Redesigning a nanobody against a HicB-like antitoxin

The target is a HicB-like antitoxin domain-containing protein from Companilactobacillus.

Target sequence: MKLIYPIVITQTADKAVPYLVEIPDFNGKTQGTSIFNAIQMARDYINLKVTDLEDNHKPIPDSNYYLPSINKPDIATLIDVDTTKYSKFE

Starting nanobody, numbered sequentially along the chain: EVQLQESGGGLVQAGGSLRLSCAASGSISSILSMGWYRQAPGKQREVVAVITRSGYTDYVDSVKGRFTISRDNAKNTVYLQMNSLKPEDTAVYYCNVQDFRKNGQHEWGKGTLVTVSS

Here is the predicted structure of the unmutated complex.
Amino acid sequence: MKLIYPIVITQTADKAVPYLVEIPDFNGKTQGTSIFNAIQMARDYINLKVTDLEDNHKPIPDSNYYLPSINKPDIATLIDVDTTKYSKFE
Amino acid sequence: EVQLQESGGGLVQAGGSLRLSCAASGSISSILSMGWYRQAPGKQREVVAVITRSGYTDYVDSVKGRFTISRDNAKNTVYLQMNSLKPEDTAVYYCNVQDFRKNGQHEWGKGTLVTVSS
Repeated sequence: MKLIYPIVITQTADKAVPYLVEIPDFNGKTQGTSIFNAIQMARDYINLKVTDLEDNHKPIPDSNYYLPSINKPDIATLIDVDTTKYSKFE
Repeated sequence: EVQLQESGGGLVQAGGSLRLSCAASGSISSILSMGWYRQAPGKQREVVAVITRSGYTDYVDSVKGRFTISRDNAKNTVYLQMNSLKPEDTAVYYCNVQDFRKNGQHEWGKGTLVTVSS
């Protein structure tokens, strides 16, 4: 399944959590070590969340092409997700 | 809940190598990433290396080219190969996971001490 969602990335002063990632359409949050890593973490979050929703027979949010309003210096971007190309630790 | 079993810490001379291991068990299907963090006395815990569920890696600048994170999916185990060790690498090293069911909250191992003598 090919999907698109906005995310918001916020830089922090905490060396253990340099970036916070919000994923509004899933009420989701994750963290990243860099902006690049934050985007990868968001894709992984959405892939796992979509699998969890499907396993529990719950609806998957439609793709959302609209960026939320943000405050400087936060970052808002669209990300692409392909649930058919997801790897697992198992 | 994810359980983490760390191993591989110890005392090593500067320039030497160590390999840390962290085996994950329990609710492992919910893991977004695994990684290594470290905390030296009097300092904040900091990221060392992470590997995402999709296999992308990231490192703190001070260890790039010296440390390598890798994953064995069959064993649900992540490794940190630490080469060219320096005294400033001395710290307690913590295995960590981000659990998507807890909105990426960190789950920590007990830590393993790495001491690098000059």

Every structure here is computed, and every effect on binding is a model's judgment of the interface, not a measurement.

Design 1 makes the changes Y56N in CDR2 and H106L in CDR3. How does it compare with the starting nanobody?

Prediction: It is a better predicted binder and becomes the running best. N56 keeps the tyrosine's contact with target Q40 and adds a hydrogen bond, a natural pairing of amides. L106 still rests against target Q31 but lacks the histidine's hydrogen bond. Either change could account for the gain.

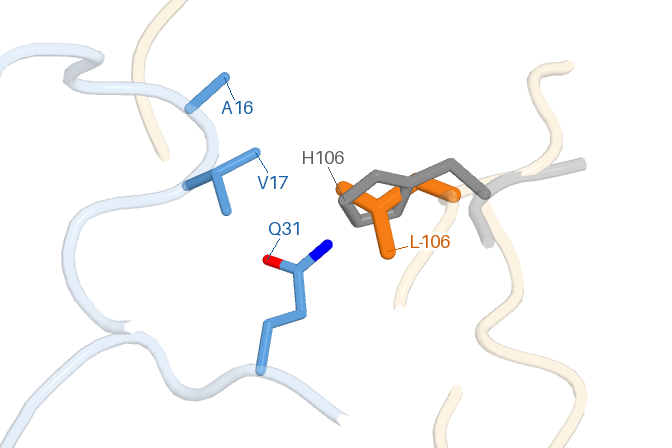
H106L near target A16, V17 and Q31, with the old side chain gray, the new one orange and target residues blue. Dashes in these pictures mark polar contacts in a single prediction; the text goes by what most predictions agree on, which may be fewer bonds.

Design 2 puts F100I and N103I into CDR3. What happens?

Prediction: The calculation disfavors it relative to design 1. I100 keeps the phenylalanine's contacts with target Y45, L48 and K49 but not D52, and neighboring binder R101 loses its salt bridge to D52. I103 settles against target K29, which the asparagine only grazed. The lost charge pair may outweigh that gain.

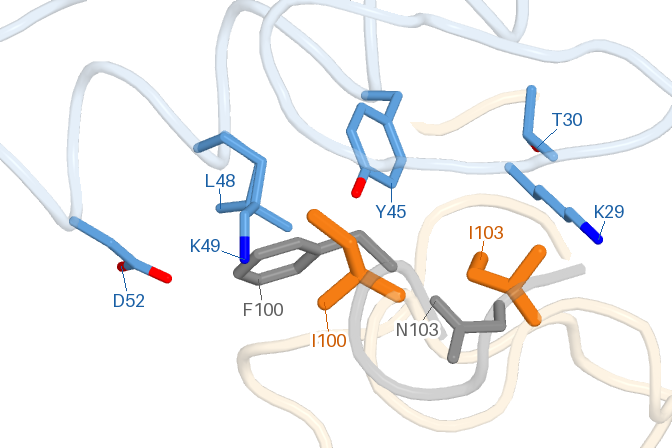
F100I and N103I with target K29, Y45, L48, K49 and D52.

Design 3 combines S33D in CDR1 with L106Y. How does it fare?

Prediction: It is a far poorer predicted binder than design 1. The model cannot place it reliably, so its contacts are unknown. Previously S33 lay against target M41 and L106 against target Q31. A charge beside methionine could be costly, as could the tyrosine, but this pair cannot separate them.

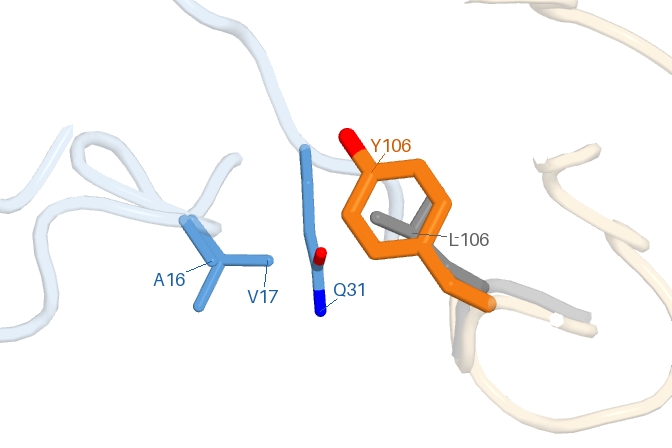
L106Y near target A16, V17 and Q31.

Design 4 tries R53Y in CDR2 with F100L. Where does it stand?

Prediction: The calculation puts it about level with design 1, which remains the running best. Y53 keeps the arginine's contacts with target L48 and F89, loses Y86, and gains hydrogen bonds to D44 and the F89 backbone. L100 retains target Y45, L48 and K49 but not D52. Gains and losses may cancel.

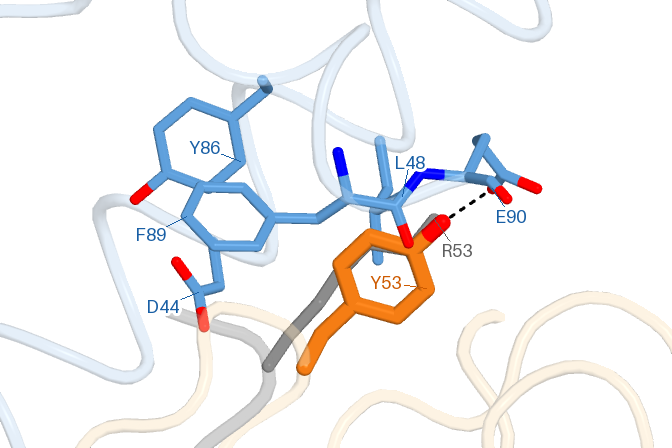
R53Y among target D44, L48, Y86 and F89.

Design 5 introduces S54F in CDR2 and L106F. What do these rings do?

Prediction: Predicted binding is essentially unchanged, and neither is kept. F54 trades the serine's hydrogen bonds to target D44 for contact with D44 and Y86. F106 reaches target V17 as well as Q31, and the binder's framework gains bonds to target K15 and A16. These additions plausibly offset the losses.

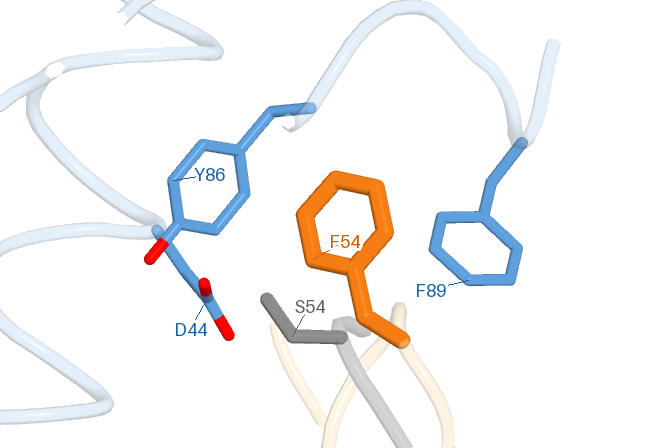
S54F beside target D44, Y86 and F89.

Design 6 pairs R53F with F100V. What is the result?

Prediction: This pair is disfavored against design 1. F53 holds only target F89, giving up L48 and Y86, while V100 keeps target Y45 and L48 but loses K49 and D52. Both cover less of the target than their counterparts in design 4, which may explain the difference.

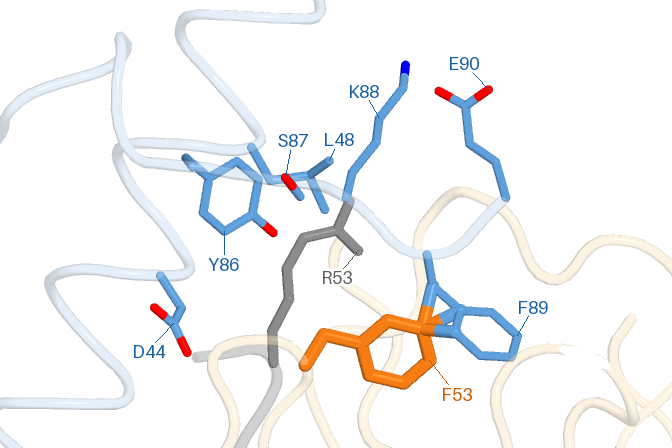
R53F near target D44, L48, Y86 and F89.

Design 7 brings S29F in CDR1 together with N56L. How does it compare?

Prediction: It is a poorer predicted binder than design 1. F29, like the serine, only brushes target L48. L56 touches target F36 and Q40 but cannot form the asparagine's hydrogen bond, and binder S54 loses its bonds to target D44. Shedding these polar links together may be the cost.

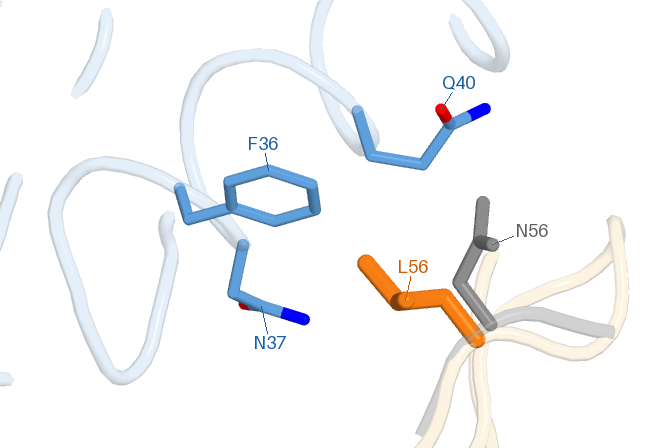
N56L beside target F36, N37 and Q40.

Design 8 carries D58K in CDR2 and G104S in CDR3. What follows?

Prediction: The calculation strongly disfavors it and finds no trustworthy arrangement of the complex. In design 1, D58 hydrogen-bonds to target T33 and S34, and the G104 backbone to target K29 and Q31. Lysine cannot accept those hydroxyls' hydrogen bonds, and serine restricts the backbone more than glycine. Either could be responsible.

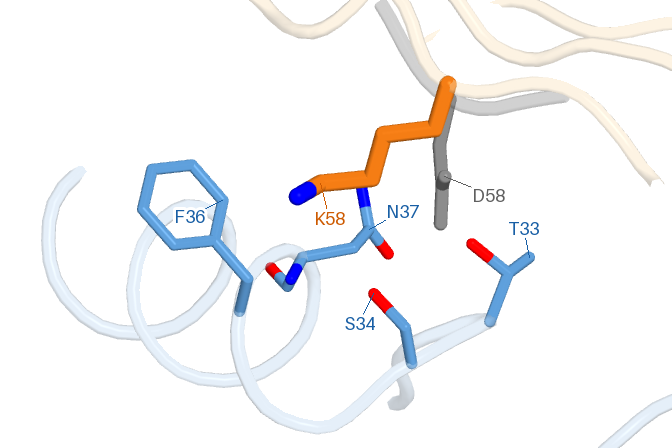
D58K near target T33, S34 and N37, with the variant laid onto the earlier design's pose.

Design 9 makes the single change L32A in CDR1. What does shortening this side chain do?

Prediction: It yields a better predicted binder and the new running best. Leucine touched target M41, D44, Y45 and L48, whereas alanine just skims D44 and L48. Meanwhile binder Q44, R45 and E46 engage target K15 and A16, although some other hydrogen bonds disappear. Removing bulk may let the nanobody seat itself more comfortably.

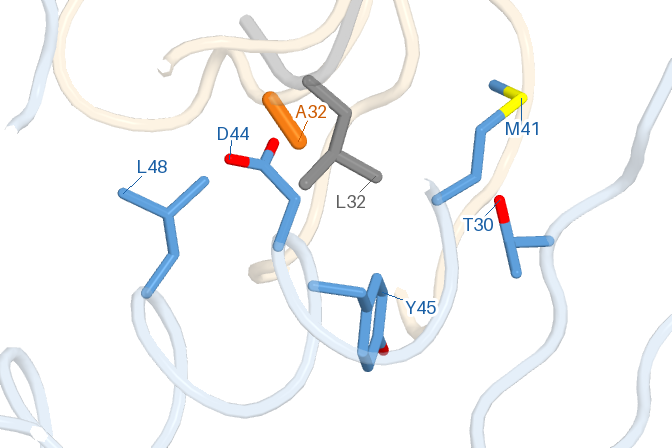
L32A facing target M41, D44, Y45 and L48.

Design 10 applies L106Y alone to the running best. How does it do?

Prediction: It is strongly disfavored relative to design 9. The leucine hardly met target Q31. Tyrosine presses against it and hydrogen-bonds to it, as binder Y37 now does, while binder Q98 loses its own bond there. These contacts do not readily explain so large a drop, but tyrosine may also have hurt design 3.

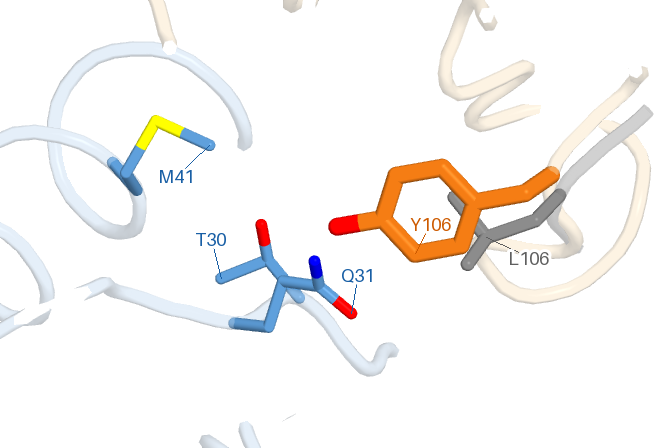
L106Y near target T30, Q31 and M41.

Design 11 changes only Q98F, in CDR3. What is the effect?

Prediction: The result is a much poorer predicted binder than design 9. Glutamine hydrogen-bonded to target K29, T30 and Q31 and leaned on Y45. Phenylalanine contacts target K29, T30, Q31 and M41 without those bonds, and the binder's F100 backbone loses its bond to Y45. The ring may be too bulky here.

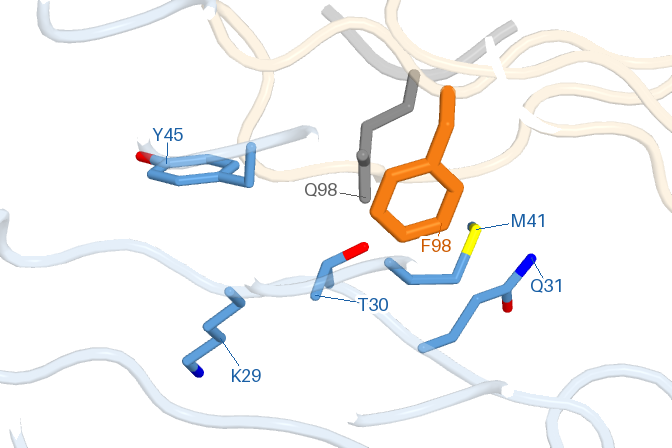
Q98F among target K29, T30, Q31, M41 and Y45.

Design 12 tests R101Y in CDR3. How does the calculation respond?

Prediction: It disfavors the change heavily against design 9. Arginine formed a salt bridge with target D52. Tyrosine still touches D52 and hydrogen-bonds to it, but is neutral. This suggests that the positive charge matters, beyond simply reaching the aspartate.

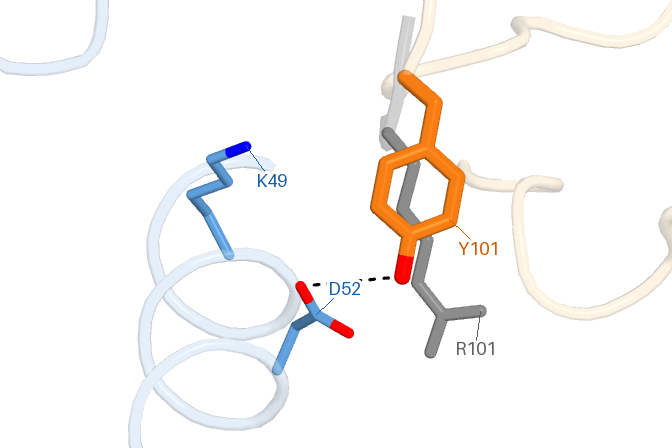
R101Y beside target K49 and D52.

Design 13 combines R101G with N103F. Where does that leave the nanobody?

Prediction: It is a far poorer predicted binder than design 9, and sits differently on the target. G101 forfeits the salt bridge to target D52 and scarcely reaches Y45. F103 finds no consistent partner, whereas asparagine touched target N27 and shared a backbone hydrogen bond with K29. Losing both holds probably loosens CDR3.

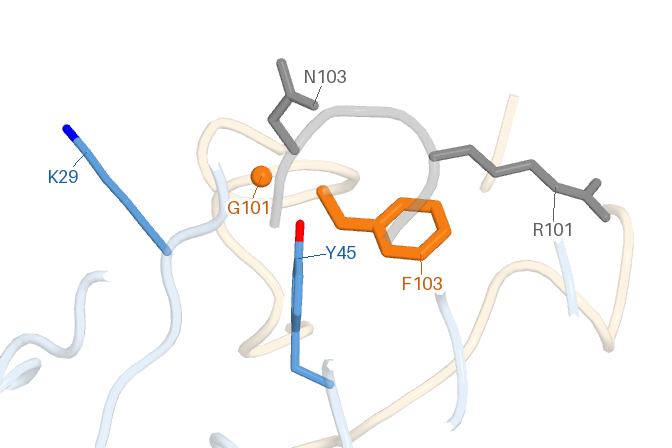
R101G and N103F near target K29 and Y45, with the old binder laid onto the new pose.

Design 14 makes S54G and D58S in CDR2. What comes of these smaller residues?

Prediction: The calculation sees little difference, so design 9 stays. G54 keeps the backbone bond to target D44 but loses the side-chain bond and the Y86 contact. S58 still bonds to target T33 and touches N37, though it lets go of S34. The surviving bonds appear sufficient.

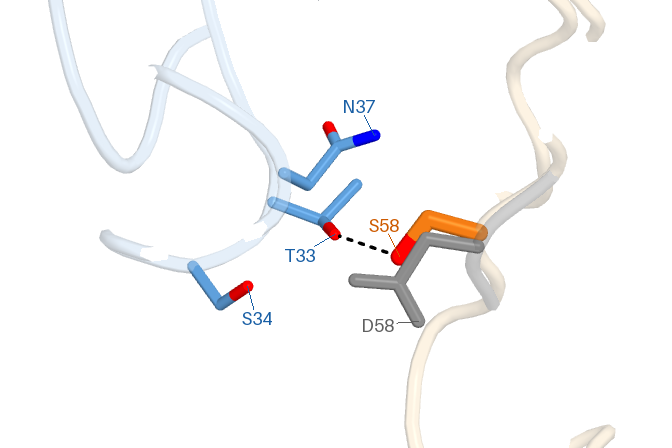
D58S beside target T33, S34 and N37.

Design 15 has the lone change T52A in CDR2. How does it compare?

Prediction: It is neither favored nor disfavored relative to design 9, and is not kept. Alanine contacts target M41 and D44 just as threonine did, though binder N56 loses some contact with target Q40. The threonine hydroxyl seems dispensable.

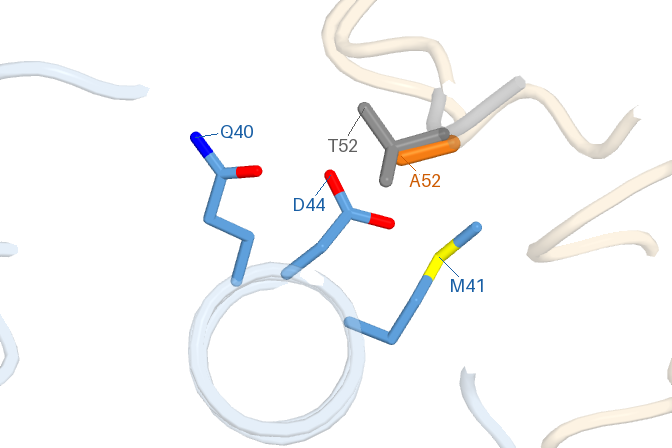
T52A near target Q40, M41 and D44.

Design 16 joins R53H with Q98L. What is the outcome?

Prediction: The calculation favors it over design 9, making it the running best. H53 keeps the backbone bond to target D44 and the L48 contact, and exchanges contact with K88 for a hydrogen bond to Y86. L98 stays against target T30 and Y45 without the glutamine's hydrogen bonds, while binder Y37 bonds to target Q31. Neither change can be credited alone, but the tolerance of leucine suggests that Q98F suffered from shape more than lost polarity.

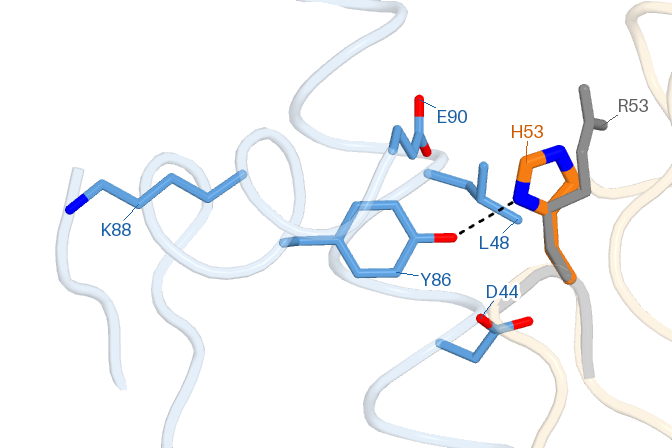
R53H among target D44, L48, Y86 and K88.

Design 17 places N96K and G104Y in CDR3. How does it fare?

Prediction: It is a much poorer predicted binder than design 16. N96 grazed target Q31, and lysine finds no lasting partner. Y104 leans on target K29, which glycine only brushed, but binder L98 loses target T30 and Y45, and binder N103 loses target N27. The added bulk may displace the loop.

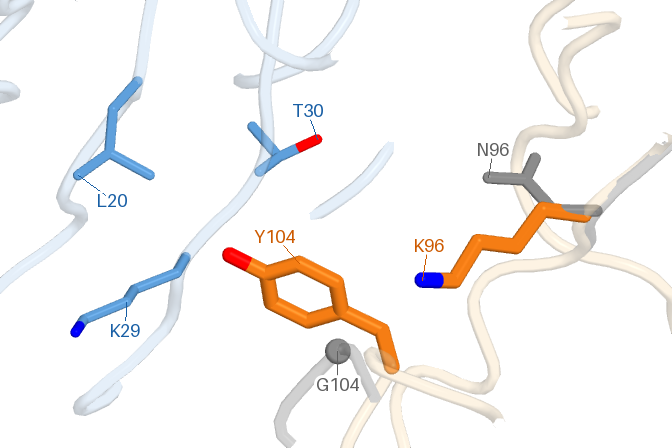
N96K and G104Y near target L20, K29 and T30, with the old binder laid onto the new pose.

Design 16 is the best overall. It carries L32A, R53H, Y56N, Q98L and H106L, and is a far better predicted binder than the start, with a confidently modelled interface.

Final sequence: EVQLQESGGGLVQAGGSLRLSCAASGSISSIASMGWYRQAPGKQREVVAVITHSGNTDYVDSVKGRFTISRDNAKNTVYLQMNSLKPEDTAVYYCNVLDFRKNGQLEWGKGTLVTVSS

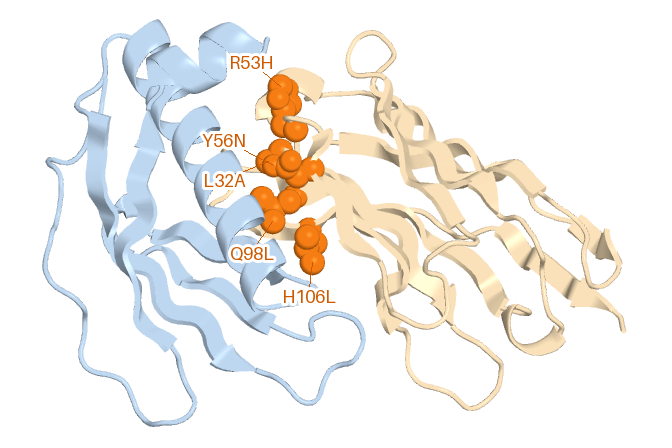
The final complex, with the target pale blue, the binder pale orange and side chains that differ from the start as orange spheres.

Against this target, the predictions favor a CDR3 with R101 paired to target D52, F100 (or perhaps leucine) across target Y45, L48 and K49, and L98 against target T30 and Y45. Binder N103 ties the loop to target K29, and flexible G104 is best retained. In CDR2 they favor backbone bonds from binder 53 and 54 to target D44, histidine at 53 reaching target Y86, asparagine at 56 beside target Q40, and a short polar residue at 58 for target T33. Binder 52 and 54 tolerate some variation. CDR1 does best with alanine at 32, alongside S33 against target M41, while framework residues 44 to 47 hold the target loop around K15 and A16.

The calculation clearly disfavors phenylalanine at binder 98 and tyrosine at 101 or 106. Evidence from paired changes also cautions, less firmly, against new charges at 33 or 96, lysine at 58, isoleucine or valine at 100, and bulky hydrophobic residues at 103.